Student: The target is a putative transcriptional regulator from Paenibacillus, possibly just one domain: MTVLNRALPEVNPSIQVIVKSNLRSFRKKNGETQDELARAIGVTRQTILKIEKNRQVPVFILAALLANHYNATIEEIFECSFN

The starting binder is a nanobody: QVQLQESGGGLVQPGSSLRLSCAASGFNFDNDLFHWVRQAPGKGPEWVSIIMGGLGLKNYATSVKGRFSISRDNPSKTLYLQMNSLRPEDSAVYYCARQVVITDGLFYVPTPLYYRGQGTQVTVSS

Predicted complex (target, then binder):
Amino acid sequence: MTVLNRALPEVNPSIQVIVKSNLRSFRKKNGETQDELARAIGVTRQTILKIEKNRQVPVFILAALLANHYNATIEEIFECSFN
Amino acid sequence: QVQLQESGGGLVQPGSSLRLSCAASGFNFDNDLFHWVRQAPGKGPEWVSIIMGGLGLKNYATSVKGRFSISRDNPSKTLYLQMNSLRPEDSAVYYCARQVVITDGLFYVPTPLYYRGQGTQVTVSS
């Protein structure tokens, strides 16, 4: 019999997760500006900038749209890392 | 109520394999970040592996890369760590941990809020 233990919340500010983006490389190879990609995906240029610069984790729909746009997998465009 | 329960630990010889499980309930399993963290006696916690919720992105500490594999099964809300080619230095209590993520527009934002289970002991000894 498997018994599930109640977990209590903890705060751990020393662990940070970042997502490395190869999006800039894909965009450059495809000859697109940030504005052109943003329009193709239906987002703002600032959203594209945040992905390329801030290594934030896009929601699944956004990641899937980008992967589909480049005919690539999510794993080819994004890599998580632990700081 | 958030619940996390690790299992699958044991005493094994060097070179052996073990598969750890973490049964989860009480939260949205699909979108959060999951970690395996280990702690040997007298040492601080050591990050082992991460898997990102809906994206399925994975990574590993350098010390285990190529030997350990993290996975999950969303229908059963279960996280796994496959550990191959075990070494004495892998001996530790292994914890699964859920890192809470919030959605801010088109991004997941990890928070410093974590939940972890009670742990499962892995001992690798000749």
């Amino acid at each position: 019999m498997t018994v599930l233990n109640r977990a209590l919340p903890e705060v751990n500010p020393s662990i940070q997760v970042i997502v490395k983006s190869n999006l800039r490389s894909f965009r450059k190879k495809n000859g697109e500006t940030q504005d052109e990609l943003a329009r193709a995906i239906g987002v703002t240029r600032q959203t594209i900038l945040k992905i390329e610069k801030n290594r934030q984790v896009p929601v699944f729909i956004l990641a899937a749209l980008l992967a589909n746009h480049y005919n690539a997998t999510i794993e080819e465009i994004f890599e998580c890392s632990f700081n | 109520q958030v619940q996390l329960q690790e299992s699958g630990g044991g005493l094994v010889q060097p070179g052996s394999s073990l598969r750890l499980s973490c049964a989860a309930s009480g939260f949205n399993f699909d979108n959060d970040l999951f970690h395996w963290v280990r702690q040997a006696p007298g040492k601080g916690p050591e990050w082992v592996s991460i898997i990102m919720g809906g994206l399925g992105l994975k990574n590993y500490a350098t010390s285990v890369k190529g030997r350990f594999s993290i996975s999950r099964d969303n229908p059963s809300k279960t996280l796994y760590l496959q550990m191959n080619s075990l070494r004495p230095e892998d001996s530790a209590v292994y914890y699964c941990a859920r890192q809470v993520v919030i959605t801010d527009g088109l991004f997941y934002v990890p928070t410093p809020l974590y939940y972890r289970g009670q742990g499962t002991q892995v001992t690798v000894s000749s």

Where do they meet?

Tutor: The binder's CDR2 lies against the target's strand residues V17, V19, F78 and C80. CDR3 covers the target's Q56 to V59 loop and an adjacent helix, and joins the framework in contacting the target's N-terminal stretch. Numbering is sequential, without an antibody scheme. All the complexes are modeled, so structures and binding outcomes alike are predictions rather than measurements.

Student: Would the binder bind better or worse after L57I and F107N?

Tutor: Far worse, by prediction. L57 in CDR2 rests against target I74, E75, F78 and C80, while F107 in CDR3 sits between the target's helix and loop, by I51 and P58. The variant has no reliable pose. Trading that ring for a small polar amide probably hurts, but isoleucine's different branching could too.

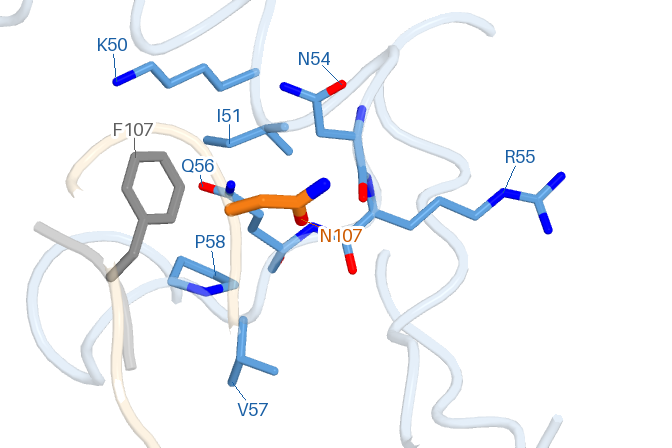
F107N is overlaid on the earlier pose, old side chain gray and new orange, with target K50, I51, V57 and P58 in blue. In every panel, a dashed line is a polar contact in that particular model; a bond that most other predictions lack is treated as absent in the text.

Student: Would you keep the Y115W variant or drop it?

Tutor: Drop it; predicted binding suffers. Y115 in CDR3 lies along target A7, L8 and P9. Tryptophan may be too bulky there, though its placement is uncertain.

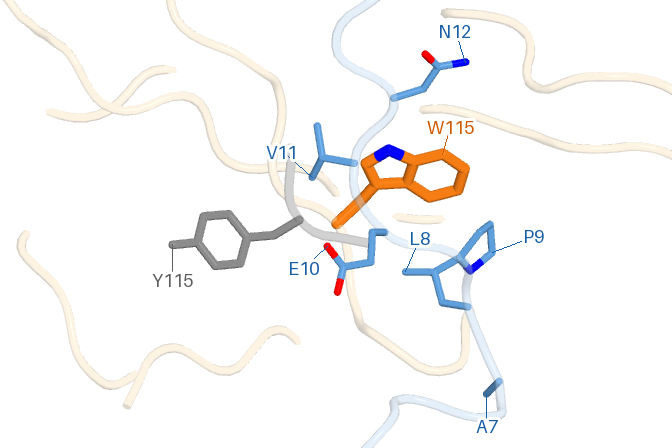
Y115W is shown beside target A7, L8 and P9.

Student: With Y114R, is binding tightened or loosened?

Tutor: Greatly loosened, by the look of the prediction. Y114 in CDR3 touches target N12 and shares a backbone hydrogen bond with target E10. Arginine could in principle pair with that glutamate, but no dependable pose emerges.

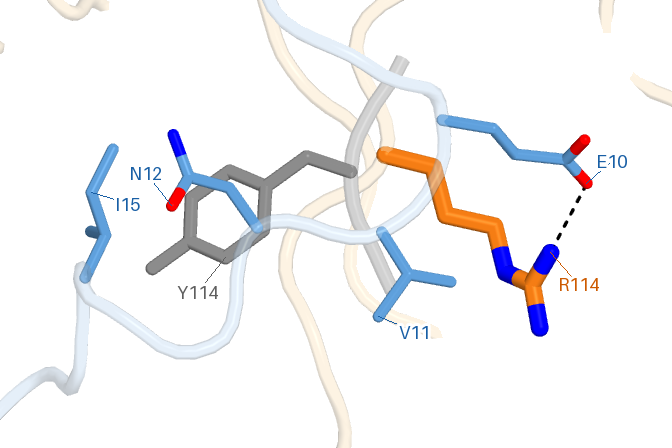
Y114R is shown near target E10 and N12.

Student: Is the N28D and L106G variant better, worse, or the same as the working design?

Tutor: Far worse, as modeled, with no settled pose. N28 in CDR1 has no lasting target contact, whereas L106 in CDR3 leans on target L62 and bonds backbone to backbone with target V59. Glycine removes the side chain and frees the backbone, a plausible cause, though N28D may contribute.

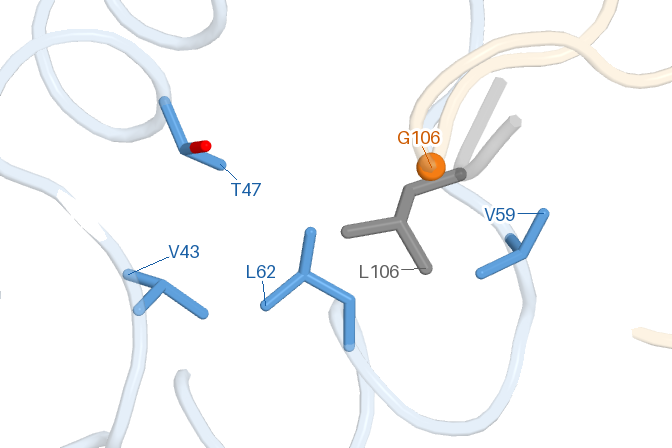
L106G is shown with target V59 and L62.

Student: Would binding be better or worse after F107Y?

Tutor: Far worse, the prediction says. The binder's F107 is surrounded by target T47, K50, I51, Q56, V57 and P58. Tyrosine adds only a hydroxyl, so this pocket may lack room or a partner for it; the variant's pose is too uncertain to tell.

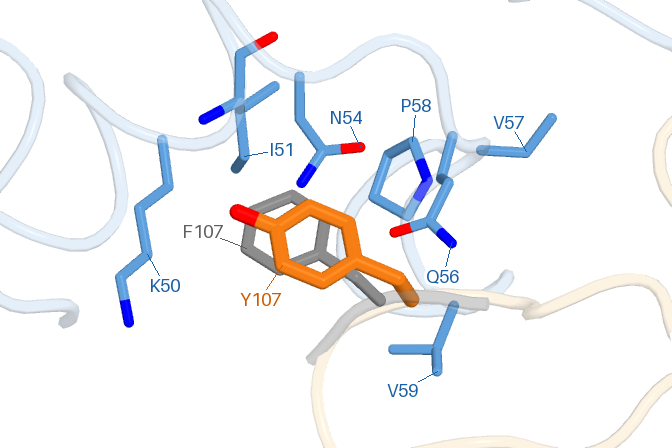
F107Y is shown among target K50, I51, Q56 and P58.

Student: Would you keep or drop L113I?

Tutor: Either way; predicted binding hardly shifts. This CDR3 position loses its contact with target P9, and binder H35 leaves target F82, suggesting neither contact is crucial. The starting sequence remains the working design.

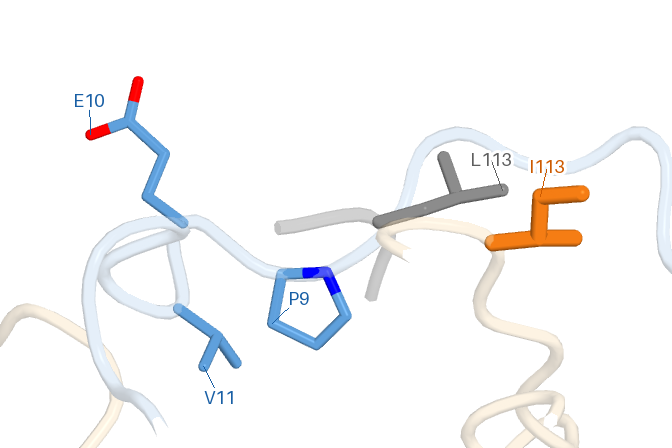
L113I is shown beside target P9, E10 and V11.

Student: Does L57F tighten or loosen binding?

Tutor: It is predicted to loosen it. Leucine fits against the target's helix and strand around I74 and F78. A rigid ring is also hydrophobic but may be a poorer shape, and no trustworthy pose shows where it goes.

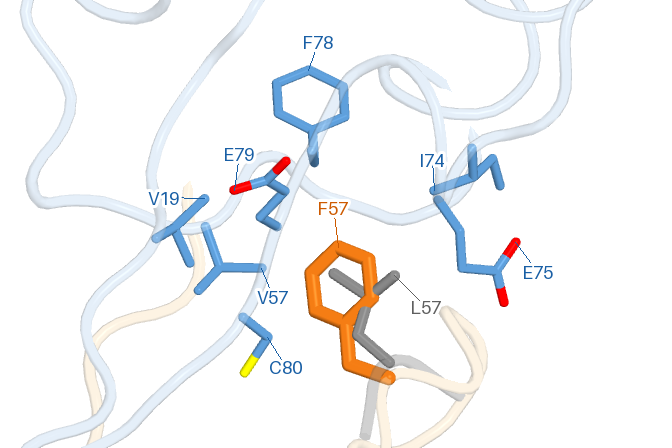
L57F is shown with target I74, E75, F78 and C80.

Student: Is M52F better, worse, or the same?

Tutor: Better, by prediction, and it joins the working design. In CDR2, phenylalanine meets the same target residues as methionine: V19, V57 and C80. The stiffer ring probably fills this hydrophobic patch more fully. Elsewhere, binder W47 gains target I15, while binder H35, L55 and F107 lose target F82, F60 and K50, respectively.

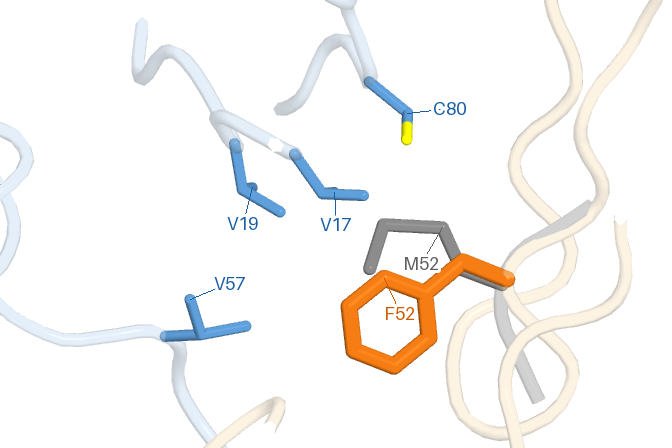
M52F is shown against target V19, V57 and C80.

Student: Would the binder do better or worse after P110I and Y114F?

Tutor: Better, as modeled, and both CDR3 mutations carry forward. Proline has no stable contact, while isoleucine grazes target V19. Position 114 loses its backbone bond to target E10 and only brushes target L8. Such light contacts don't explain the gain, and neither mutation can be credited alone.

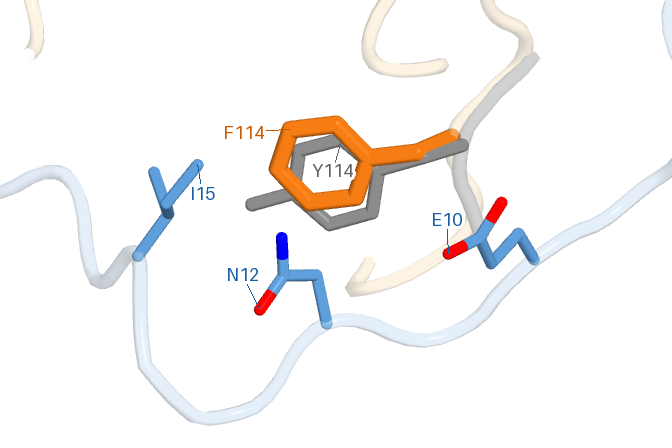
Y114F is shown near target E10, N12 and I15.

Student: Would you keep or drop N59M with F114G?

Tutor: Drop it; predicted binding suffers badly, and the pose is unresolved. N59 in CDR2 hydrogen-bonds to the backbone of target C80, which methionine's side chain cannot mimic. Binder F114 only skims target L8, but glycine might slacken CDR3. Either could be responsible.

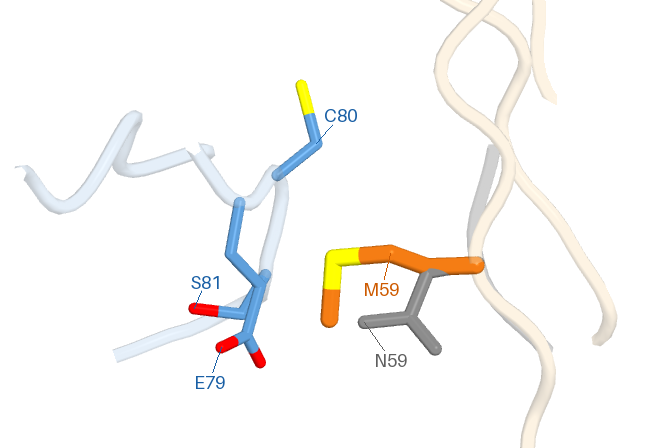
N59M is overlaid on the earlier pose beside target E79, C80 and S81.

Student: With L106Y, is binding tightened or loosened?

Tutor: Loosened, going by the model. The backbone bond to target V59 survives, but the contact with target L62 disappears. Leucine seems to fit that nonpolar neighbor better than a long, flat tyrosine.

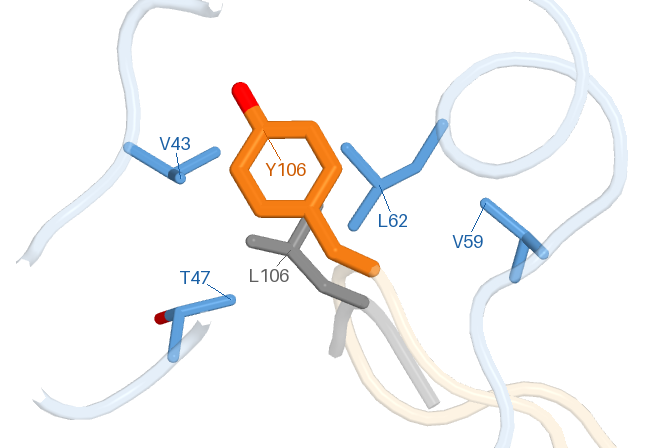
L106Y is shown with target V59 and L62.

Student: Is N59Y with Y108P better, worse, or the same?

Tutor: Far worse in the prediction, without a convincing pose. Y108 in CDR3 lies along target V57, P58 and V59, hydrogen-bonding to the backbone at target V57 and F60. Proline lacks both the aromatic ring and the backbone NH, while N59Y removes the amide that reaches target C80. Their effects can't be separated.

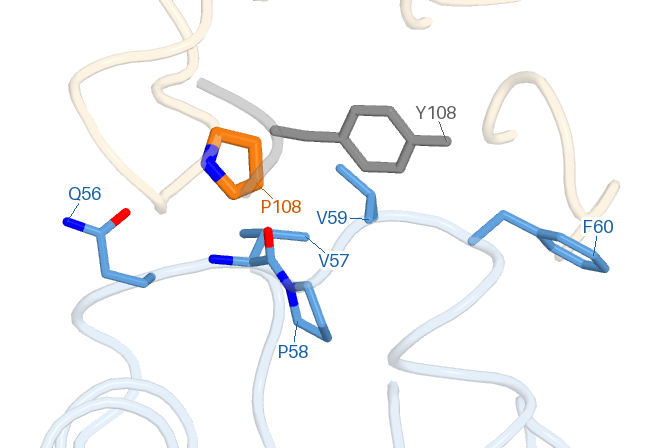
Y108P is overlaid on the earlier pose along target Q56 to F60.

Student: Would binding be better or worse after G54L?

Tutor: Better, the model suggests, so the working design takes it. Glycine in CDR2 scarcely reaches target F60, whereas leucine settles against the ring, probably burying more hydrophobic surface. Binder F107 also picks up target P58, and binder L57 loses target E79.

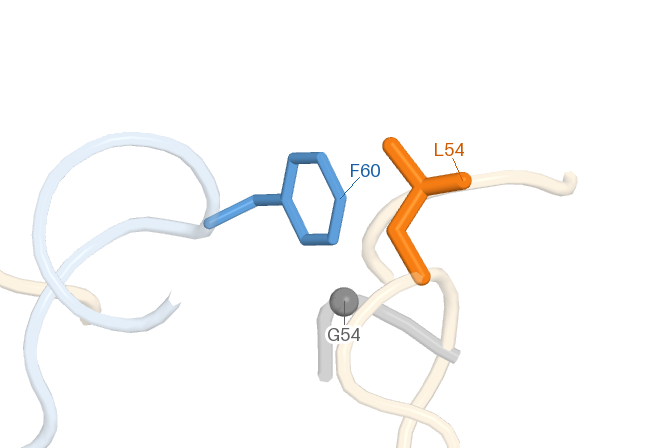
G54L is shown beside target F60.

Student: Would you keep or drop L33I with L54G?

Tutor: Either way; expected binding is similar, so the working design stands. Position 33 in CDR1 touches target V17 with either side chain. Glycine gives up most of the contact with target F60, binder F107 loses target K50 and P58, and binder F114 gains target N12. L33I may offset the reversal, but the contacts don't establish how.

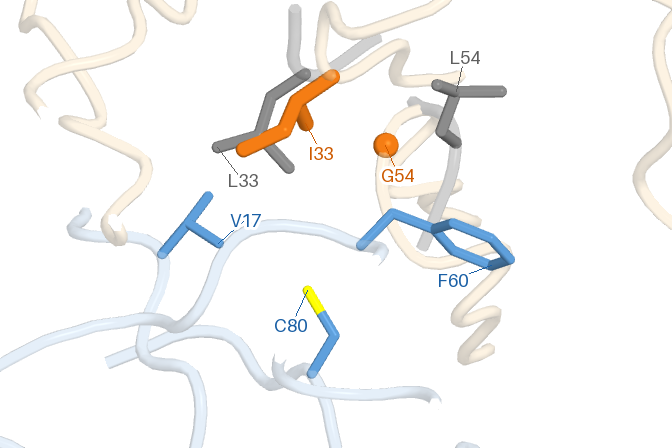
L33I and L54G are shown with target V17, F60 and C80.

Student: Do L106V and F107A tighten or loosen binding?

Tutor: They loosen it sharply, by prediction, leaving no clear pose. Valine may fall short of target L62, and alanine probably leaves a gap where the ring meets target I51 and P58. Both could matter.

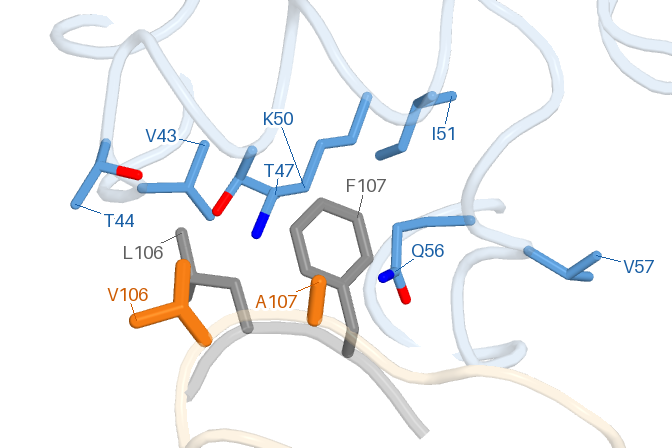
L106V and F107A are shown near target T47, K50, I51 and V57.

Student: Is L57W with I110Y better, worse, or the same?

Tutor: Far worse, as computed. Tryptophan keeps target C80 but trades target I74, E75 and F78 for V17. Tyrosine rests on target V17 and V57, where isoleucine merely grazes the former, and binder F52 loses target V19. Together the larger rings may crowd this patch.

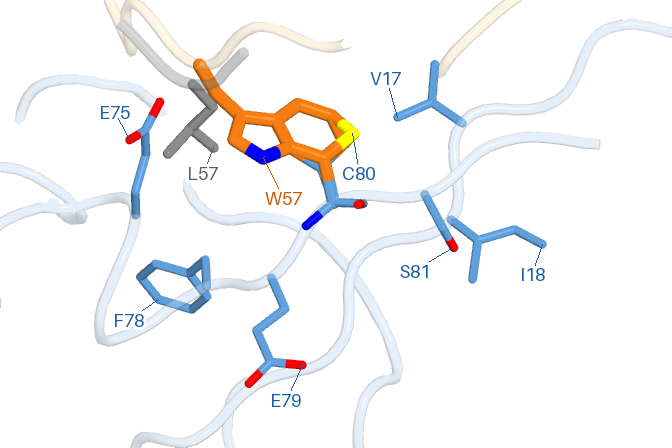
L57W is shown with target V17, E75, F78 and C80.

Student: Would the binder bind better or worse after F114V?

Tutor: Worse, according to the model. Phenylalanine has no persistent target contact in the working design, and valine just brushes target L8 and V11. Yet binder L54 loses target F60 and binder L106 loses target L62, so the ring may help indirectly by shaping CDR3.

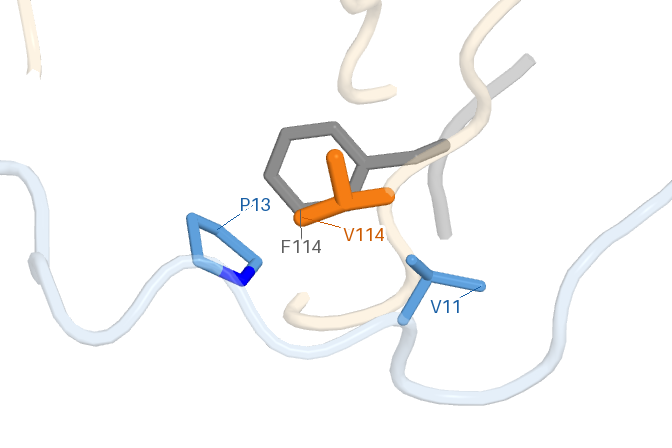
F114V is shown near target V11 and P13.

Student: Which design comes out best overall?

Tutor: The one carrying M52F, G54L, P110I and Y114F. It is predicted to bind far better than the start, with moderate confidence in its interface: QVQLQESGGGLVQPGSSLRLSCAASGFNFDNDLFHWVRQAPGKGPEWVSIIFGLLGLKNYATSVKGRFSISRDNPSKTLYLQMNSLRPEDSAVYYCARQVVITDGLFYVITPLFYRGQGTQVTVSS

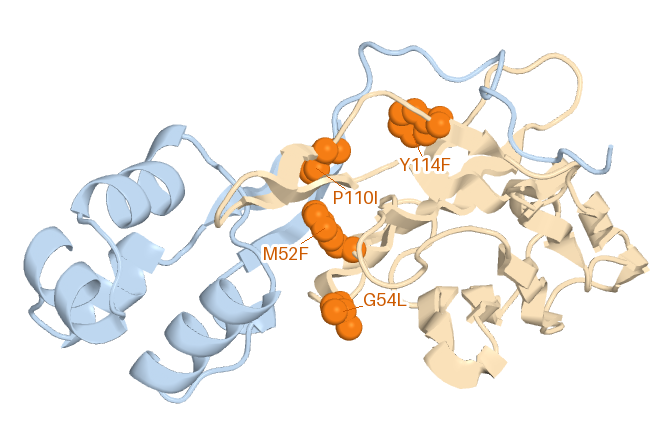
The final complex shows the target in pale blue and the binder in pale orange, with the changed side chains as orange spheres.

Student: What does this target want from a binder?

Tutor: The predictions favor closely fitted hydrophobic side chains, supported by hydrogen bonds to the target's backbone. In CDR2, that means phenylalanine at 52 against target V19 and V57, leucine at 54 against target F60, and leucine at 57 against target I74 and F78. Binder N59 bonds to target C80, though its contribution is never isolated.

In CDR3, they favor leucine at 106 beside target L62, phenylalanine at 107 between the target's helix and loop, and tyrosine at 108 along that loop. Isoleucine at 110 and phenylalanine at 114 are favored as a pair, despite little direct contact.

They argue against aromatic rings at binder position 57, tyrosine at 106 or 107, tryptophan at 115, and giving up the ring at 114. Shrinking 106 or 107 and placing proline at 108 also look unfavorable, although that evidence comes only from paired mutations.